# Building an interface around a methionine on an ArsR/SmtB regulator

A methionine sits among arginines on a helix of our target, a metalloregulator of the ArsR/SmtB transcription factor family from Actinomycetes. It offers a binder a greasy foothold in positively charged surroundings.

The target sequence is: MHEDNKLCGLDPHSDYVELAAEVFSLLADPTRVRVVLSLHRHGELSVGDLADIVGKSASGVSQHLARLRMARVVTTRQDGTRVWYRLADEHVFNLVSEAVKQAEHTVSNGQSPPHHHGSAT

The starting design is an 85-residue minibinder: MEDVDLEKMSEEELEEFWREFAPRMEPLVERAFKEAGVKSPVQMMILFLRLFDKWVDEFEDEFDEGDFERLADIMERIADYLEKQ

Co-folded model of the target and the binder:
């Protein structure tokens, strides 16, 4: 694959291109997208809070959080036995936000059929 | 809370857990580094992300939330060690 675009001010031959691809691969999961959005909205959340918000078990969310933490998308703060998660910076939220906006645009141009109550595309 | 109590792991239990995982993790990471020809911190992070993803998949059914946090801690310690080499 080619690197795409010198217009974004980044060297297309940079090793950061491959790392950015890993970040996109990491974010290619609806639960992890929901975690990022939830942390942006609420600031800091525990595993239990996130599990409730995204509708998954604590164990299921914890594996997603570990992946996000290793990629330095989130950071943790230990407070006794409780671990609090927070976004490391605003870059990952900006990526996710633009991806959601693009998804809305794609459905609008594609003439989304579901205009039913309870569906929002 | 009904999870494995992380406070229950004594220093001795933590040391045994680390002793069992770390020697197996470090050689795998070192071998992957040699085979991949890692030359930069960025390439090292790419390798860690891929290895960690594989590791999480391998232990998905065995680990609870505290275990995933400890795995991440172990991987961060290995990353710090390798960066200083």
């Amino acid at each position: 694959m080619h690197e795409d675009n010198k217009l974004c001010g980044l060297d297309p031959h940079s090793d950061y291109v491959e790392l950015a691809a890993e970040v996109f691969s990491l974010l290619a999961d609806p639960t992890r997208v929901r975690v990022v959005l939830s942390l942006h909205r609420h600031g800091e959340l525990s595993v239990g809070d996130l599990a409730d918000i995204v509708g998954k078990s604590a164990s299921g969310v914890s594996q997603h959080l570990a992946r996000l933490r290793m990629a330095r998308v989130v950071t943790t703060r230990q407070d006794g036995t409780r671990v609090w998660y927070r976004l490391a910076d605003e870059h990952v939220f900006n990526l996710v936000s633009e991806a959601v906006k693009q998804a809305e645009h794609t459905v609008s141009n594609g003439q989304s059929p579901p205009h039913h109550h309870g569906s929002a595309t | 809370m009904e999870d494995v109590d992380l406070e229950k792991m004594s220093e001795e239990e933590l040391e045994e857990f680390w002793r069992e995982f770390a020697p197996r993790m470090e050689p795998l990471v070192e071998r992957a580094f040699k085979e991949a020809g890692v030359k930069s911190p960025v390439q090292m992070m790419i390798l860690f992300l891929r290895l960690f993803d594989k590791w999480v998949d391998e232990f998905e059914d065995e680990f609870d939330e505290g275990d995933f946090e400890r795995l991440a801690d172990i991987m961060e310690r290995i990353a710090d060690y390798l960066e200083k080499q």

That methionine, Met70, meets the binder's second and third helices. Each step below mutates the working design, meaning the best binder so far. All structures and binding effects here are computed, and would need experiments to confirm them.

## Around Met70

Imagine a binder that differs from the start only by V42L and F52W. How does its affinity compare? It is predicted to be far lower. Val42 originally touches the target's Asp15, Tyr16 and Leu19, while Phe52 rests against its Ala66, Arg67 and Met70. The variant cannot be placed reliably. Either larger side chain might crowd the interface, and neither is kept.

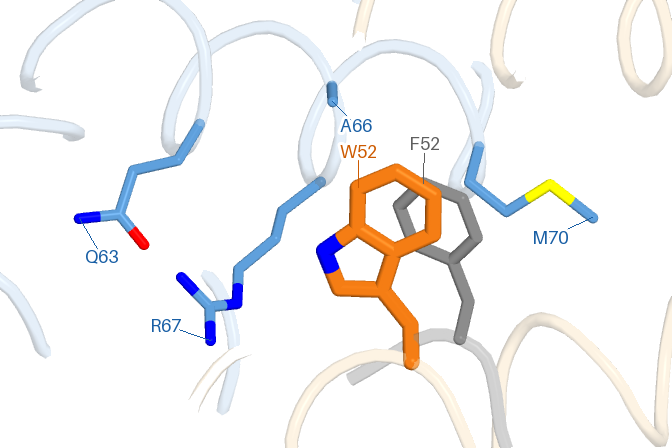
F52W, overlaid on the earlier pose near target Ala66, Arg67 and Met70, with the old side chain gray, the new one orange and target residues blue. These views use one predicted model apiece and draw its polar contacts as dashes; the text counts only contacts that most of the models share.

Do L49R and A72L increase binding, decrease it or leave it unchanged? Predicted binding decreases sharply. Leu49 covers target Met70 and Ala71, and Ala72 lies against target Arg69. No dependable pose emerges afterward, perhaps because of a charge on a nonpolar patch or extra bulk in a tight space. Both mutations are dropped.

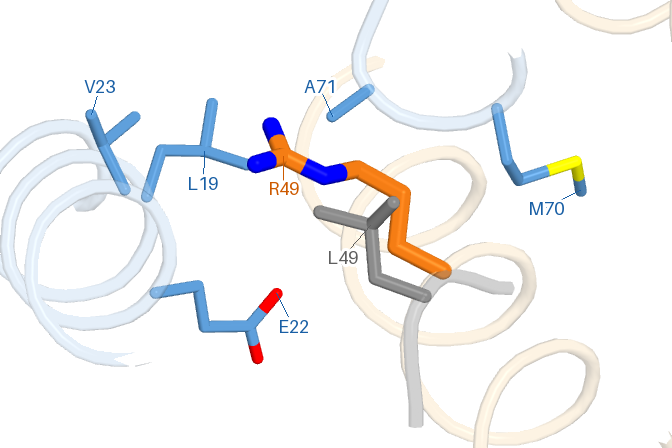
L49R near target Leu19, Glu22, Met70 and Ala71.

## The two ends of the interface

Suppose E65N is introduced. What happens to binding? It is expected to weaken, so Glu65 stays. The glutamate touches target Val47 and Ser62, with a backbone hydrogen bond to the serine. Asparagine is shorter and neutral, but its placement is too uncertain to show what changes.

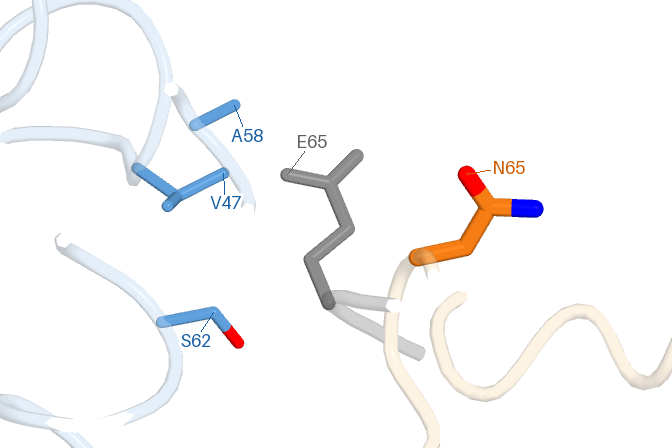
E65N beside target Val47, Ala58 and Ser62.

Would the binder bind better or worse after V42A? Better, by prediction, and Ala42 joins the working design. Alanine keeps valine's contacts with target Asp15 and Tyr16 but gives up Leu19. A smaller side chain may let the two helices settle together more comfortably.

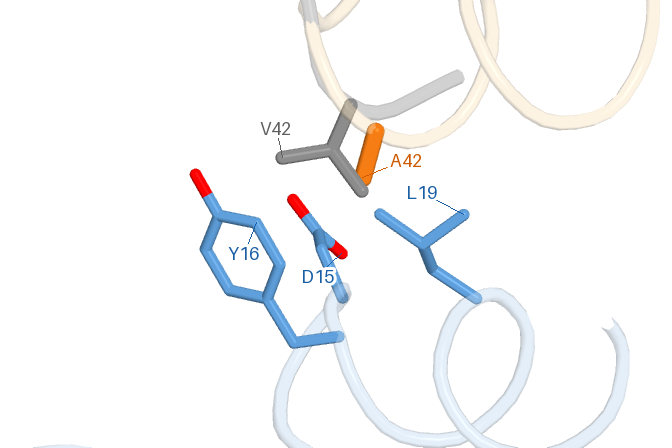
V42A facing target Asp15, Tyr16 and Leu19.

## From Ala71 to Ser62

Is binding impaired by L49I? No, it is predicted to be preserved, though without a gain Leu49 stays. Isoleucine, also nonpolar but branched closer to the backbone, keeps target Ala71 and loses Met70. The binder's Met45 picks up Ala71 too, while backbone hydrogen bonds to target Ser59 and Ser62 disappear.

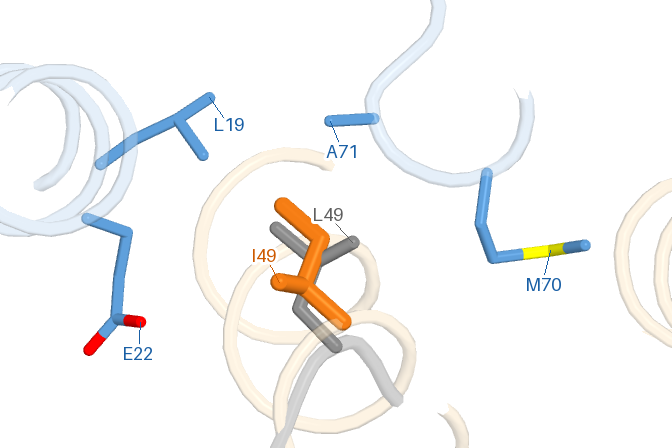
L49I near target Met70 and Ala71.

Would E65A strengthen the grip? No, modelled binding stays roughly where it was, and the working design keeps Glu65. Alanine loses target Val47 but retains the Ala58 contact and the backbone hydrogen bond to Ser62. The charge therefore looks dispensable, and its loss alone is unlikely to explain the asparagine result.

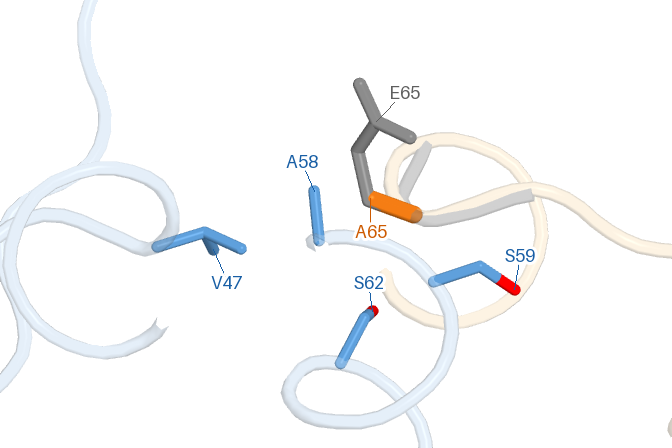
E65A beside target Val47, Ala58, Ser59 and Ser62.

## Along the binder's second helix

Picture the working design with L49Y, D53Q, F63L and D64N. How does its affinity compare? The computed affinity is much lower, and the set is discarded. Beforehand, Leu49 meets target Met70 and Ala71, Asp53 forms a salt bridge with target Arg67, and the loop's Phe63 and Asp64 lie by target Ser59. Tyrosine may be too bulky at 49, but without a trustworthy pose the cause stays open.

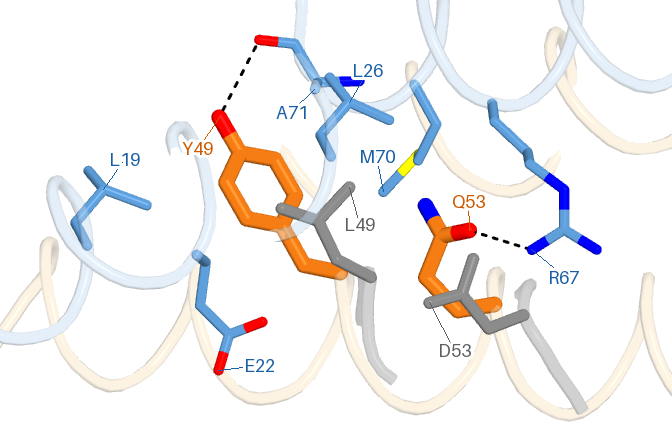
L49Y and D53Q with target Arg67, Met70 and Ala71.

Is binding increased, decreased or unchanged by F52H with F63L? It is greatly decreased in the prediction, so neither carries forward. The binder finds no clear seat. Histidine is more polar than phenylalanine and may cover target Ala66, Arg67 and Met70 poorly. However, Phe63, which makes a backbone hydrogen bond to target Ser59, also changes in the previous step and could contribute to both losses.

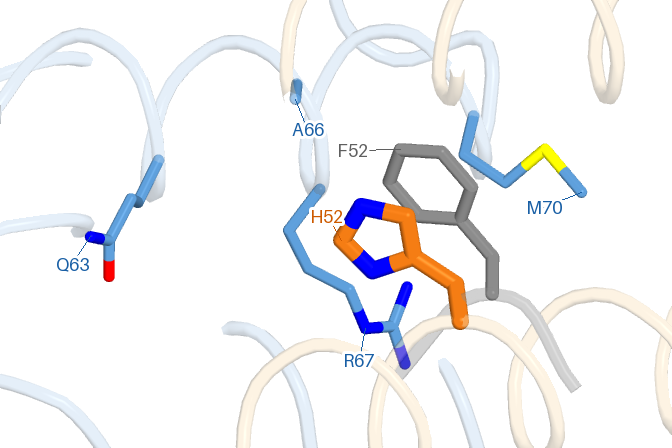
F52H near target Gln63, Ala66, Arg67 and Met70.

What happens if F48W, L49F, V56A and A72S arrive together? Binding is expected to weaken severely, and the working design stands. Phe48 and Leu49, both touching target Met70, grow larger. Val56, against target Gln63 and Arg67, shrinks, and Ala72 gains a hydroxyl beside target Arg69. So much reshaping may spoil the fit, though no convincing complex is available to show how.

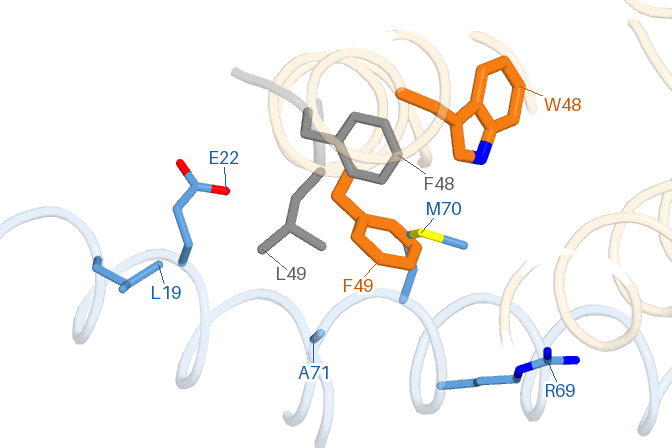
L49F and F48W, overlaid on the earlier pose near target Arg69, Met70 and Ala71.

Is binding better or worse after A42N, D53S, F68M and D80S? Far worse, the prediction says, and all are dropped. Originally Ala42 meets target Asp15 and Tyr16, Asp53 pairs with target Arg67, Phe68 lies over target Ser62 and Gln63, and Asp80 grazes target Arg72. The variant's position is unresolved, so the loss cannot be traced to one mutation.

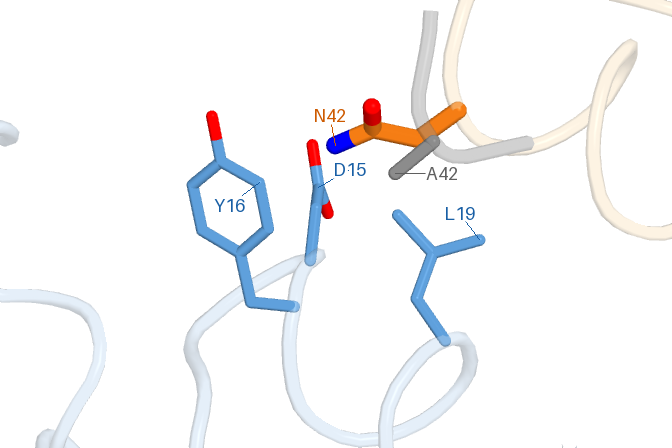
A42N facing target Asp15, Tyr16 and Leu19.

## The target's Asp15, Gln63 and Arg67

Is binding impaired by F21L, S40T, M45Q and L49I? Not at all: it is predicted to be enhanced, and all four enter the working design. Where Ser40 only brushes target Asp15, Thr40 rests against it and forms a hydrogen bond. Gln45 keeps methionine's contact with target Leu19 and adds a hydrogen bond to the backbone of target Met70, a job its amide suits.

Ile49 again touches target Ala71, and Leu21 makes no lasting target contact. Since L49I alone changes little, the new hydrogen bonds are a plausible source of the gain, though neither is tested separately and contacts with target Ser62 are lost.

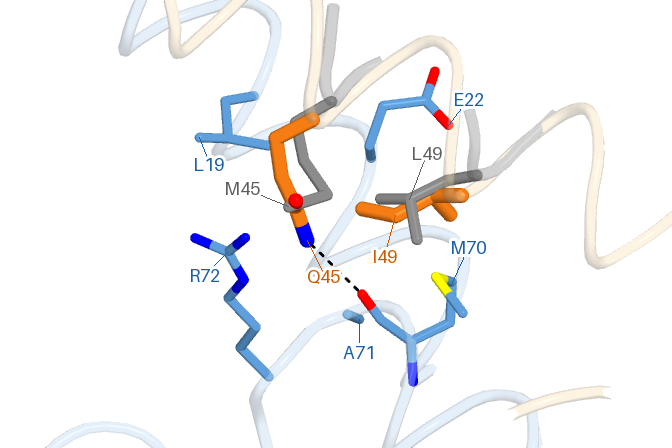
M45Q and L49I among target Leu19, Met70, Ala71 and Arg72.

Would F68N tighten the hold on the target? No, it greatly weakens the modelled grip, and Phe68 stays. The ring lies against target Gln63, whereas asparagine touches both Gln63 and Ser62 and hydrogen bonds to the serine. These contacts do not explain the loss. The ring may provide nonpolar bulk that supports the interface or the binder's own fold.

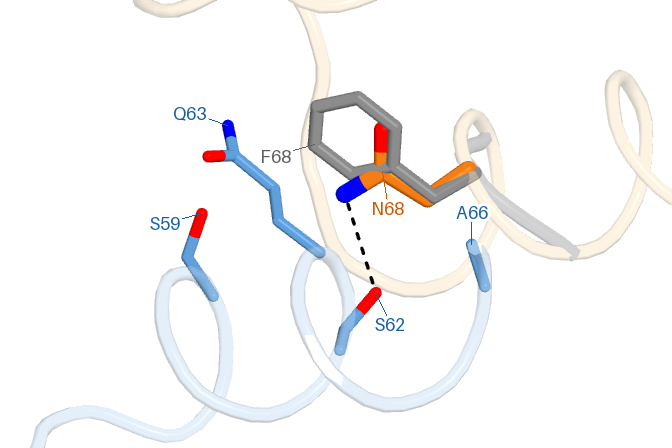
F68N near target Ser59, Ser62, Gln63 and Ala66.

Imagine changing only F48I and D53N. Where does affinity land? Higher, as computed, and both mutations are adopted. Ile48 keeps the contact with target Met70 using a smaller nonpolar side chain, and Asn53 replaces the salt bridge to target Arg67 with a hydrogen bond. Elsewhere, the binder's Arg50 gains a salt bridge to target Glu18, and the Ser62 contacts return. The pair may seat the whole binder better, but neither earns credit alone.

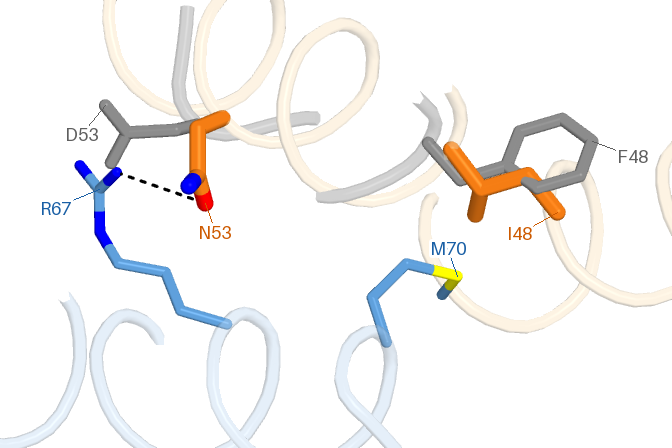
F48I and D53N with target Arg67 and Met70.

Do F52N and E65A raise binding, lower it or leave it alone? They lower predicted binding drastically, leaving no reliable pose, and are rejected. Glu65 meets target Ala58 and Ser62, but alanine is tolerated there in an earlier design. Suspicion therefore falls on F52N, since a small amide is a poor substitute for a ring spanning target Ala66, Arg67 and Met70.

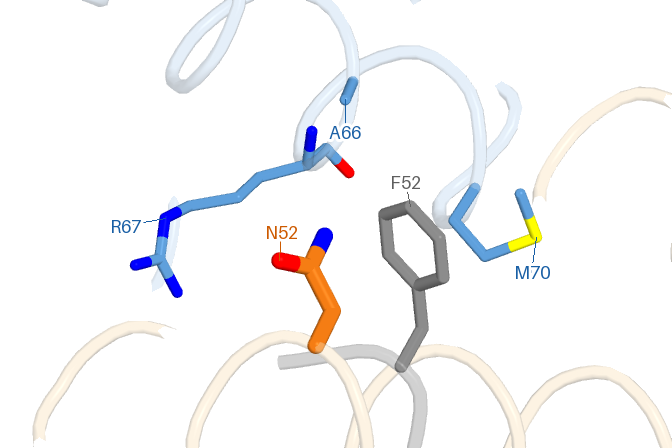
F52N, overlaid on the earlier pose beside target Ala66, Arg67 and Met70.

## The charged rim and the strands

Suppose the binder takes on I46R. What becomes of binding? Little change is predicted, so Ile46 remains. Arginine keeps isoleucine's contacts with target Glu18, Leu19 and Glu22 and forms salt bridges to both glutamates. However, the binder's Arg50 loses its own bridge to Glu18. That trade, along with the cost of pulling charges away from water, may cancel the benefit.

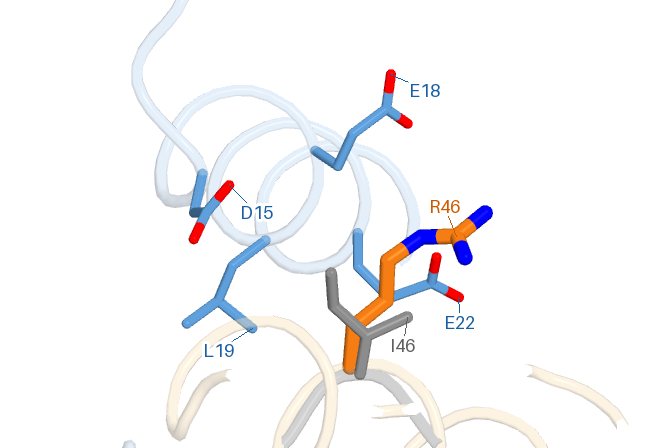
I46R facing target Asp15, Glu18, Leu19 and Glu22.

Would the binder fare better or worse with N53T, E69H, A72V and D73H? Much worse in predicted binding, so none is kept. Thr53 scarcely reaches target Arg67, and His73 loses aspartate's salt bridge to target Arg69. His69 retains target Val83 and Tyr85 and adds a hydrogen bond to Arg69, while Val72 extends to Met70. These additions apparently cannot offset the lost links, which include the binder's Glu65 contacts.

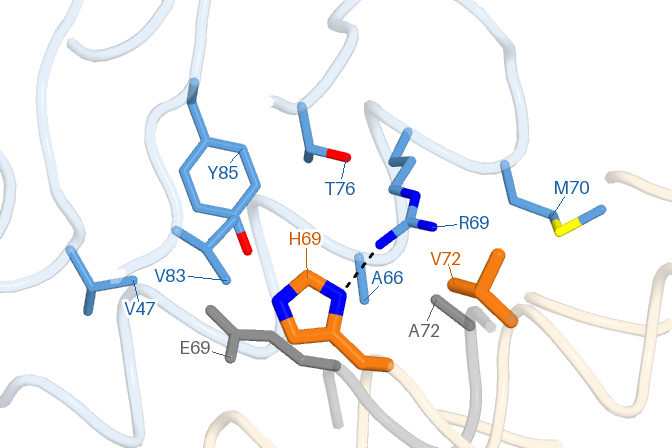
E69H and A72V near target Arg69, Met70, Val83 and Tyr85.

Do F52L, E60Y, E69W and E83Y impair binding? Yes, heavily, according to the prediction, and the working design is unchanged. Leu52 keeps phenylalanine's partners, and Tyr60 leans on target Gln63. Trp69 reaches target Gln78 but forfeits the hydrogen bond to Tyr85, while Tyr83 loses the salt bridge to target Arg72. Removing acids near an arginine-rich surface may be costly, as may losing the ring at 52.

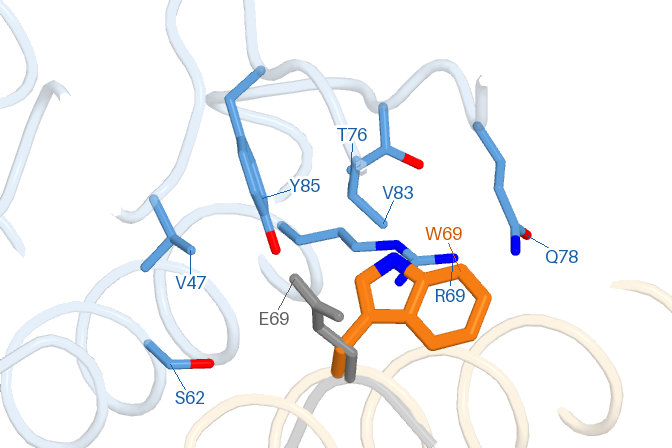
E69W beside target Gln78, Val83 and Tyr85.

Would Q45E, N53D, E60A and E83K strengthen the grip? No, computed binding stays about level, and they are not adopted. Glu45 trades the hydrogen bond to target Met70 for a salt bridge to Arg72, Asp53 restores the bridge to target Arg67, and Ala60 makes a backbone hydrogen bond to target Gln63. Lys83, though, puts a positive charge beside Arg72, so gains and losses may balance.

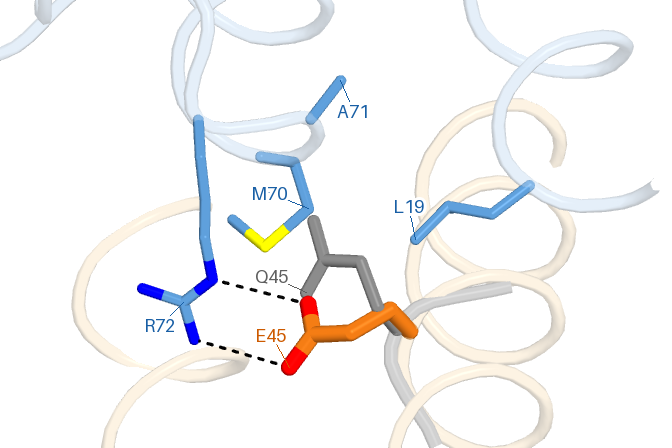
Q45E among target Leu19, Met70, Ala71 and Arg72.

## The whole interface

The best design carries F21L, S40T, V42A, M45Q, F48I, L49I and D53N, and is predicted to bind far better than the start.

Its sequence is: MEDVDLEKMSEEELEEFWRELAPRMEPLVERAFKEAGVKTPAQMQILIIRLFNKWVDEFEDEFDEGDFERLADIMERIADYLEKQ

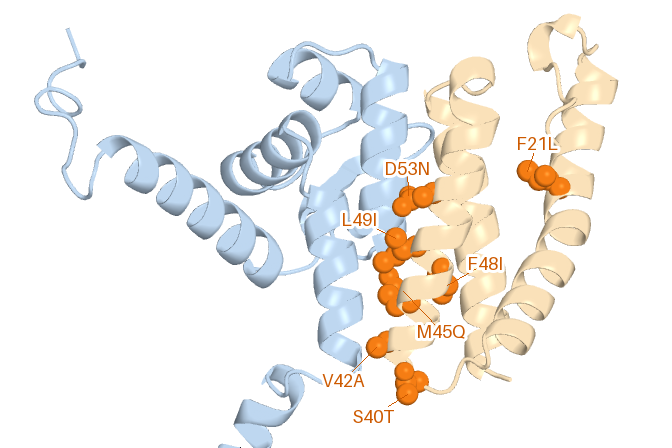
The final complex, with the target pale blue, the binder pale orange and side chains that differ from the start as orange spheres.

The predictions favor a nonpolar center, with the binder's Phe52, Ile48 and Met75 around target Met70, leucine or isoleucine at 49 against target Ala71, and Phe68 over target Gln63. Toward target Asp15, they favor a small alanine at 42. The hydrogen bonding side chains Thr40, Gln45 and Asn53 also belong to favored combinations.

Around the rim, the favored design matches charges: its Asp57 meets target Arg67, Asp73 and Glu76 meet target Arg69, Glu83 meets target Arg72, and Arg50 meets target Glu18 and Glu22. Its Glu69 hydrogen bonds to target Tyr85.

The predictions argue against asparagine at binder positions 65 and 68. Less directly, since these mutations come in groups, they discourage replacing Phe52, enlarging Ala72, or putting a charged or aromatic residue at 49. An extra hydrogen bond or salt bridge does not by itself promise a predicted gain.